Nanobody design against a bacterial DUF3795 domain-containing protein

Target sequence: MGGERIVAYCGVVCNKCPAYIATQKNDDNMRRDIAKRWSEMYGSEIKPEYVNCDGCNTESERRIDFTNQCQIRLCGMAKDIPNCAFCDDYPCDKLDEIFKSNPTSKNTLDEIRNR

Starting nanobody, numbered sequentially along the chain: EVQLQASGGGLVQAGGSLRLSCAASGRLAMPHITAWFRQAPGKEREFVTAIMSFGNGTSYTDSVKGRFTISRDNAKNTVYLEMNSLKPEDTAVYYCATQLFLPELGPVRPENALYWGQGTQVTVSS

Structure prediction before any mutation:
Amino acid sequence: MGGERIVAYCGVVCNKCPAYIATQKNDDNMRRDIAKRWSEMYGSEIKPEYVNCDGCNTESERRIDFTNQCQIRLCGMAKDIPNCAFCDDYPCDKLDEIFKSNPTSKNTLDEIRNR
Amino acid sequence: EVQLQASGGGLVQAGGSLRLSCAASGRLAMPHITAWFRQAPGKEREFVTAIMSFGNGTSYTDSVKGRFTISRDNAKNTVYLEMNSLKPEDTAVYYCATQLFLPELGPVRPENALYWGQGTQVTVSS
């Protein structure tokens, strides 16, 4: 079912992420452009073939490598929940940073909890 | 809430070296970037260098390449800035800051920072 909203553990909507979009379109020109921009931005060589992401809380093994460092993802996986909106401890202090940096993530998780 | 403590500034002669530290009171939950900015009298705060919390990614403004080295010790939640071959133009208050590693935030910029350390003064005399 295309068009379904993909929500990360932390409330980020993956459908808007450039890497996710490039992966869904299988668009190697987009991958090259993203890899170049990210390499310049972060001072690291990021190759186009590494710009693959199906979302951090899907069954896919295609994810950006730094998602392995995310404590929110690791916690959600350990609790076997779809995202933090389903956590009994919501909202917890691990979410403070993402909610401050991206208030839309909080709005998304709050919407999910109110359903 | 994470707090950042910048330290290690001082007065040195041109050609000298200093090591700055940016110690965090705790570990951030998400991948992030730690950056040093500096502000000279009468100037805007400018980017100096940044390091990712993972991997080997570092970046430097052109005027410090080859002279400054950024590194991290994840066990101590501390980022270091080794400054060598210092010039009078390096005189500034140096600030450390963190920004989450999120594509939609874009490049490392002061307006995107989550946390700021207090400044530490670096003065390089002729």

All structures and binding outcomes here are computed, and none has been tested by experiment.

Trial 1. In the variant with M52->Q and F101->V, the binder's predicted hold on the target is stronger. In CDR2, methionine only grazes the target's Y42 and S44, whereas glutamine's amide hydrogen-bonds to the Y42 backbone. In CDR3, valine keeps phenylalanine's contacts with target Y42 and F66 using less bulk, and binder P103 gains contact with target C17. Either swap could be responsible, and both enter the template, the best design so far.

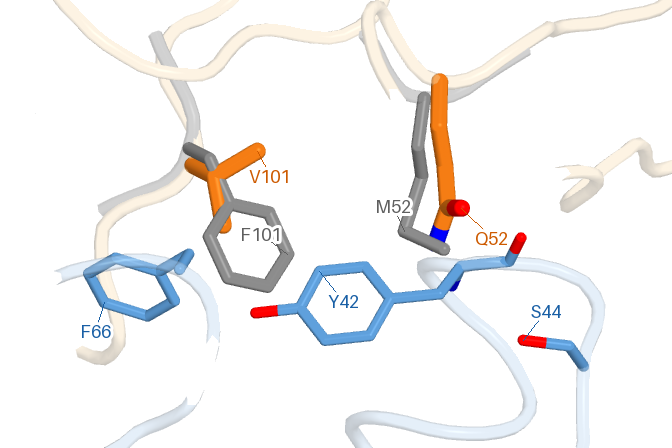
F101->V and M52->Q beside target Y42, S44 and F66, with old side chains gray, new ones orange and target residues blue. These views use one predicted model apiece and draw its polar contacts as dashes; the text goes by what most predictions agree on, which may be fewer bonds.

Trial 2. With L28->I, A29->S and P107->G, predicted binding goes down. CDR1 position 28 still lies against target E97, and position 29 keeps its backbone hydrogen bond to target Q71 and its contact with K94. CDR3 position 107 still brushes target M41. These unchanged contacts do not explain the drop, and the template stays.

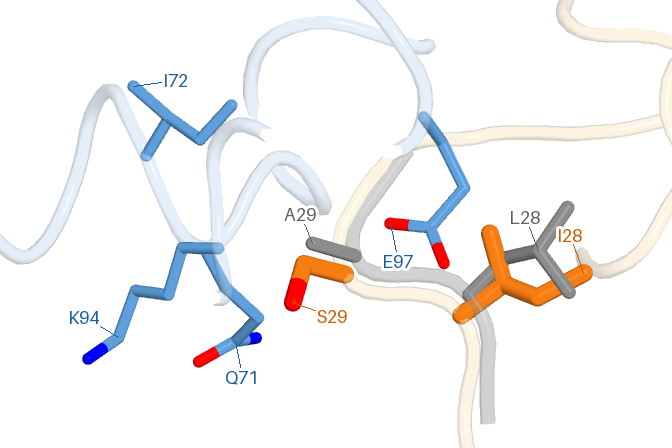
A29->S and L28->I near target Q71, I72, K94 and E97.

Trial 3. Once P31->I and Q52->F are in the sequence, expected affinity is far lower, and the binder cannot be placed reliably. In the template, CDR1's P31 rests on target F66, Q69 and C70, and its ring may help shape the loop. Isoleucine lacks that constraint, while phenylalanine lacks the amide with which Q52 bonds to target Y42. Neither swap is kept.

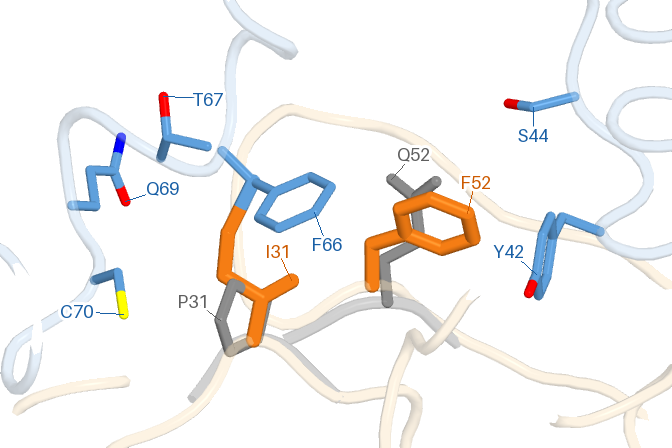
P31->I and Q52->F with target Y42, F66, Q69 and C70.

Trial 4. The consequence of A29->L and V101->F for modelled complex formation is a large loss, with no dependable pose. The starting design accommodates F101, so suspicion leans toward leucine, which may be too large where the binder's backbone meets target Q71. The pair is dropped.

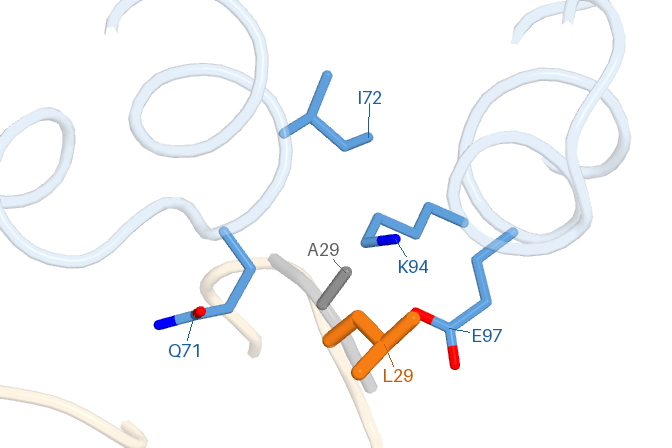
A29->L beside target Q71, I72, K94 and E97.

Trial 5. Prediction places I33->V with G106->V about level with the template. The shorter side chain at CDR1 position 33 still reaches target Y42, and valine at CDR3 position 106 skims target M41 as glycine does. Both sites seem to tolerate a small hydrophobic residue, but the template is unchanged.

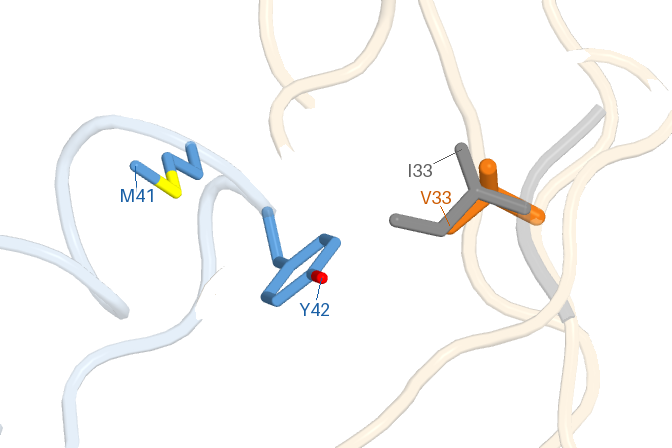
I33->V next to target M41 and Y42.

Trial 6. Bearing L28->I and V108->I, the binder is predicted to bind more strongly. Position 28 stays against target E97. CDR3 position 108 loses its faint touch on target M41, while binder V101 gains contact with that methionine. Any benefit may be indirect, perhaps through loop shape. Both swaps join the template, which suggests that I28 alone does not account for trial 2.

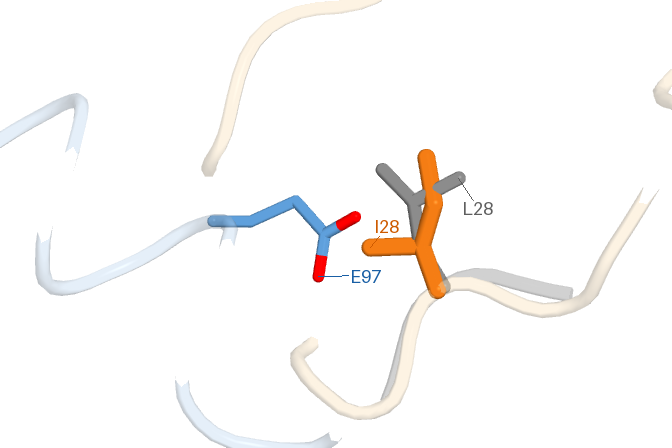
L28->I against target E97.

Trial 7. In the P31->G and F54->M variant, the computed hold is much weaker, and no convincing pose emerges. The template's P31 meets target F66 and C70, while F54 in CDR2 covers target Y42, F66 and Q69. Replacing both rings with flexible residues plausibly undoes the fit around F66. The template stands.

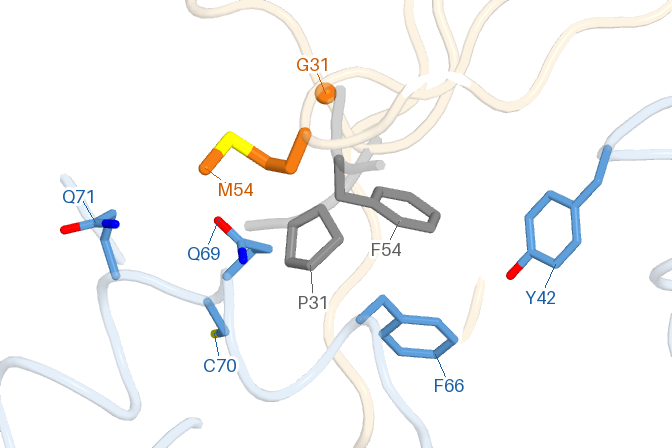
F54->M and P31->G, with the variant laid onto the earlier design's pose, near target Y42, F66, Q69 and C70.

Trial 8. Modelled binding falls with M30->H, Q99->M and P103->M. In CDR1, M30 touches target I72 and I98, but the more polar histidine reaches only I98. In CDR3, position 99 loses a marginal contact with target M41, while M103 adds target F66 to proline's C17 and W38. Elsewhere, binder L100 and I108 gain contacts, but I33 and V101 lose target M41, and L102 loses target I98. Poorer coverage of the two isoleucines may outweigh the gains, and nothing is carried forward.

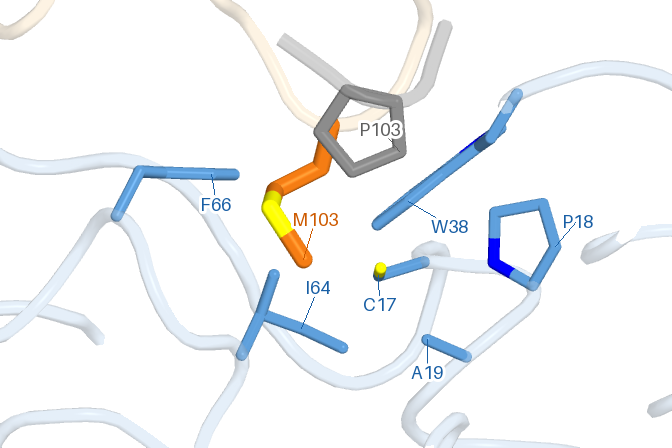
P103->M among target C17, A19, W38 and F66.

Trial 9. With I33->H, S59->T and Y115->E in place, affinity is expected to be lower. Position 33 shifts from target M41 to Y42, and CDR2 position 59 turns a glancing contact into a hydrogen bond to the target's G43 backbone. At the end of CDR3, tyrosine's packing and hydrogen bond with target E97 give way to a salt bridge with target K100. Exposed polar bonds compete with water and may not repay the lost packing. The template stays.

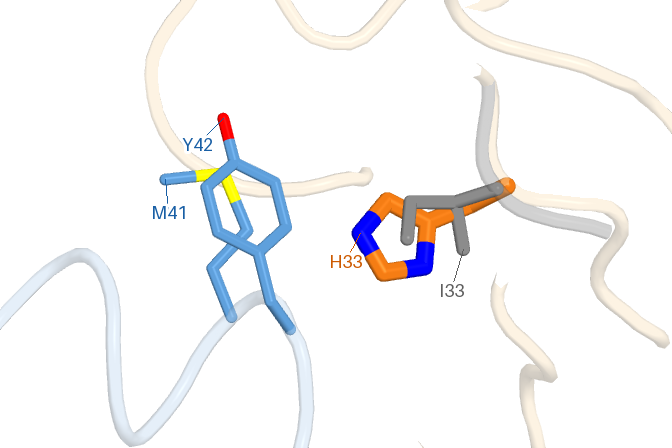
I33->H beside target M41 and Y42.

Trial 10. For A29->S with L105->K, the predicted result is a loss in binding. Serine preserves alanine's contacts with target Q71 and K94, and lysine only brushes target M41 and S101 from a CDR3 position that has no stable contact in the template. Binder R27 and L100 gain contacts, but V101 loses target M41 and P103 loses target W38. A29->S also appears in trial 2, so its hydroxyl may be unwelcome, though it is never tested alone. Both swaps are set aside.

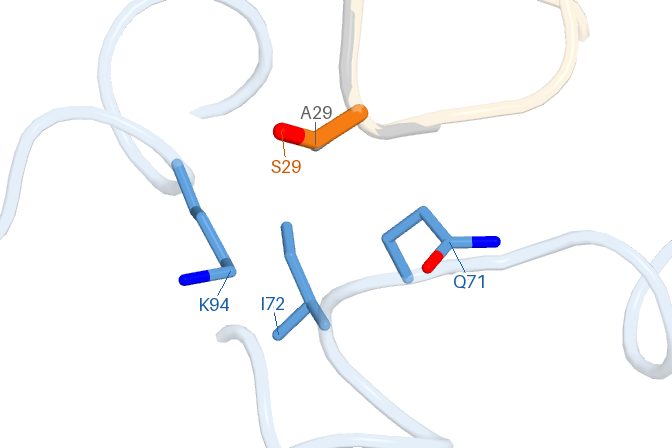
A29->S with target Q71, I72 and K94.

Trial 11. Modelling puts P31->T with V101->S far below the template and finds no trustworthy pose. In the template, both binder positions touch target F66, with P31 also on C70 and V101 on M41. Hydroxyl side chains are probably a poor match for this nonpolar surface. Neither is adopted.

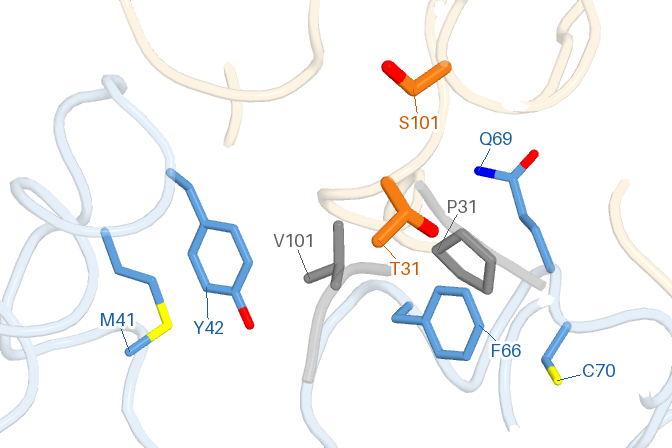
P31->T and V101->S near target M41, Y42, F66 and C70.

Trial 12. Carrying P31->Y and F54->N, the binder is expected to bind much less strongly. Tyrosine touches target F66 and Q69 but gives up proline's contact with C70. Asparagine barely reaches target Q69, abandoning phenylalanine's contacts with Y42 and F66, and binder I33 and V101 both lose target M41. An aromatic ring at 31 apparently cannot make up for these losses, and the template remains.

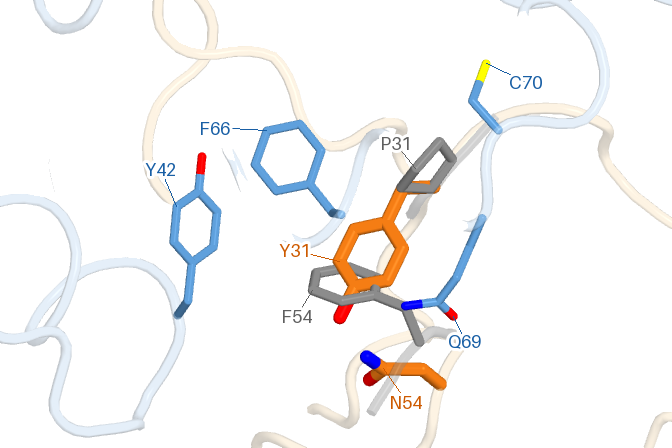
P31->Y and F54->N with target Y42, F66, Q69 and C70.

Trial 13. The A29->L and M30->A variant has a far weaker predicted grip. Leucine touches target Q71 and K94, but the backbone hydrogen bond to Q71 is gone. Alanine retains target I98 and loses I72. Binder F54 and L100 pick up interactions, while V101, L102 and L114 each lose one. As in trial 4, bulk at 29 may push CDR1 out of position. Both swaps are discarded.

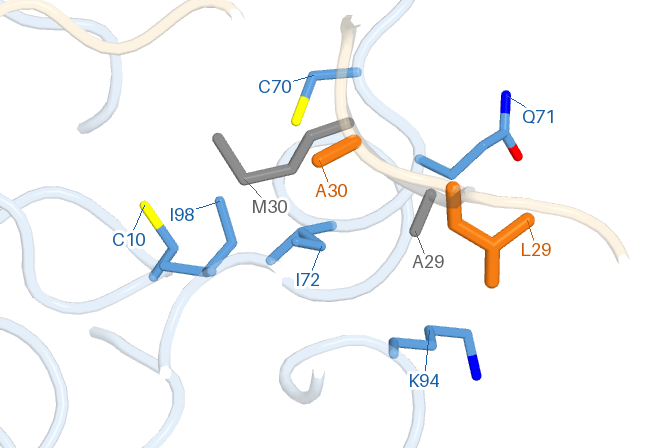
A29->L and M30->A near target Q71, I72, K94 and I98.

Trial 14. With P103->M, P107->G and R109->T, all in CDR3, computed binding goes up. The long, flexible methionine keeps proline's contacts with target C17 and W38 and extends to A19 and F66. Glycine retains only a light touch on target M41, and position 109 has no lasting contact before or after. Binder P31 gains target Q69, while V101 loses target M41. Fuller packing at 103 is the likeliest explanation, although trial 8 shows that this swap does not guarantee a gain. All three enter the template.

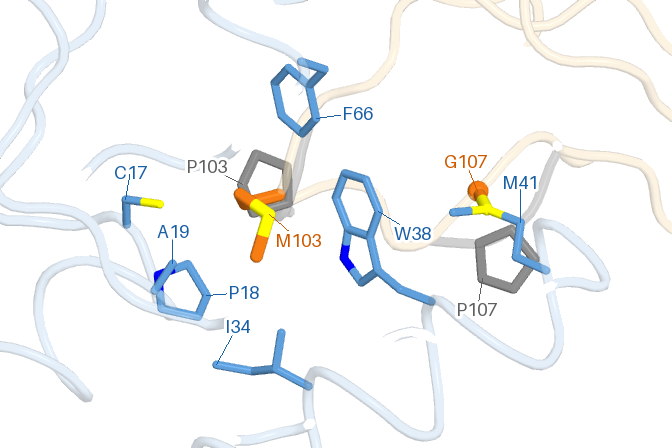
P103->M and P107->G with target C17, A19, W38, M41 and F66.

Trial 15. Once M30->L and L114->Q are introduced, predicted affinity is far lower and the pose is unresolved. The template's M30 reaches target C70, I72 and I98, a fit that branched leucine may not reproduce. Glutamine puts a polar group where L114, in CDR3, lies across target E97, K100 and S101. Either change could matter, and neither is kept.

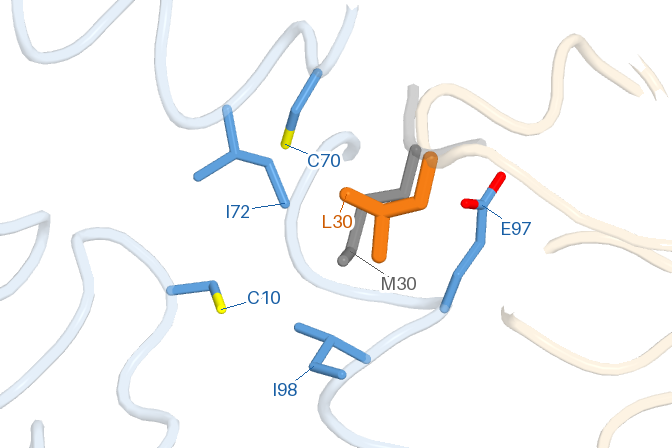
M30->L among target C70, I72 and I98.

Trial 16. The modelled effect of Q52->L, M103->L and Y115->W is a large loss, with no credible placement. The swaps remove the amide beside target Y42, shorten the side chain spanning target C17, A19, W38 and F66, and remove the tyrosine hydroxyl beside target E97. Their effects cannot be separated, and the template holds.

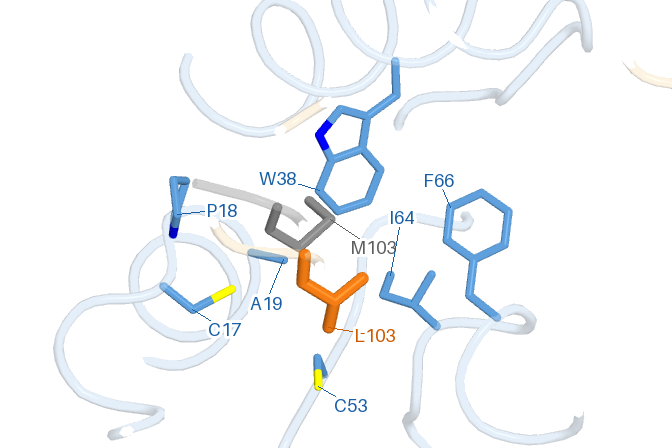
M103->L near target C17, A19, W38 and F66.

Trial 17. Prediction ranks F54->G with Y115->L far below the template, again without a reliable pose. Glycine leaves no side chain to cover target F66 and Q69, and leucine cannot make tyrosine's hydrogen bond to target E97. Both rings may matter, and the template keeps them.

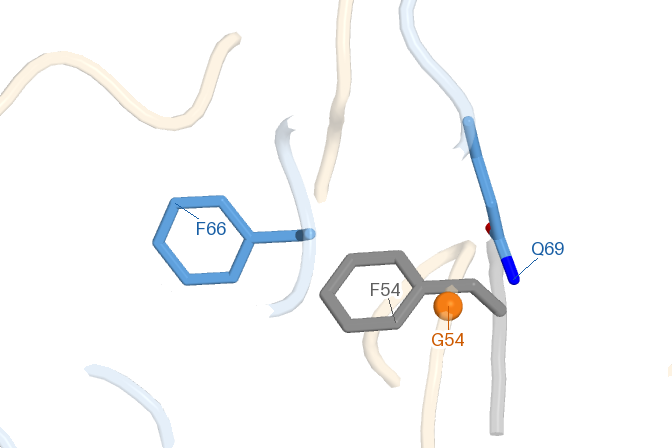
F54->G beside target F66 and Q69.

The best design comes from trial 14 and carries L28->I, M52->Q, F101->V, P103->M, P107->G, V108->I and R109->T. Its predicted binding is far better than that of the start, though confidence in the modelled interface is only moderate.

Final sequence: EVQLQASGGGLVQAGGSLRLSCAASGRIAMPHITAWFRQAPGKEREFVTAIQSFGNGTSYTDSVKGRFTISRDNAKNTVYLEMNSLKPEDTAVYYCATQLVLMELGGITPENALYWGQGTQVTVSS

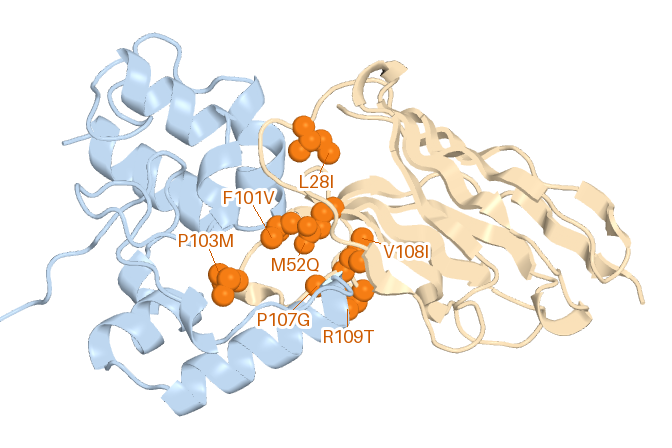
The final complex, with the target pale blue, the binder pale orange and side chains that differ from the start shown as orange spheres.

The predictions favor close nonpolar packing around the target's F66, supplied by a proline at binder position 31, an aromatic ring at 54, a compact valine at 101 and a long methionine at 103. The last two also reach target W38. Binder I33, or a valine there, joins Q52 against target Y42, although the glutamine's hydrogen bond does not persist in the final model.

On the target's I72 and I98, the predictions favor methionine at binder position 30, with L100 and L102 also covering I98. A small alanine at 29 suits the backbone hydrogen bond to target Q71. Binder I28, L114 and Y115 lie against target E97, with the tyrosine also hydrogen-bonding to it, and binder Q99 and E104 bond to target S101 and N102 respectively.

Every trial changes several residues, so these preferences are inferences. The predictions argue against replacing the binder's P31, M30, F54 or Y115, enlarging A29, or trading nonpolar packing for small polar side chains or an exposed salt bridge.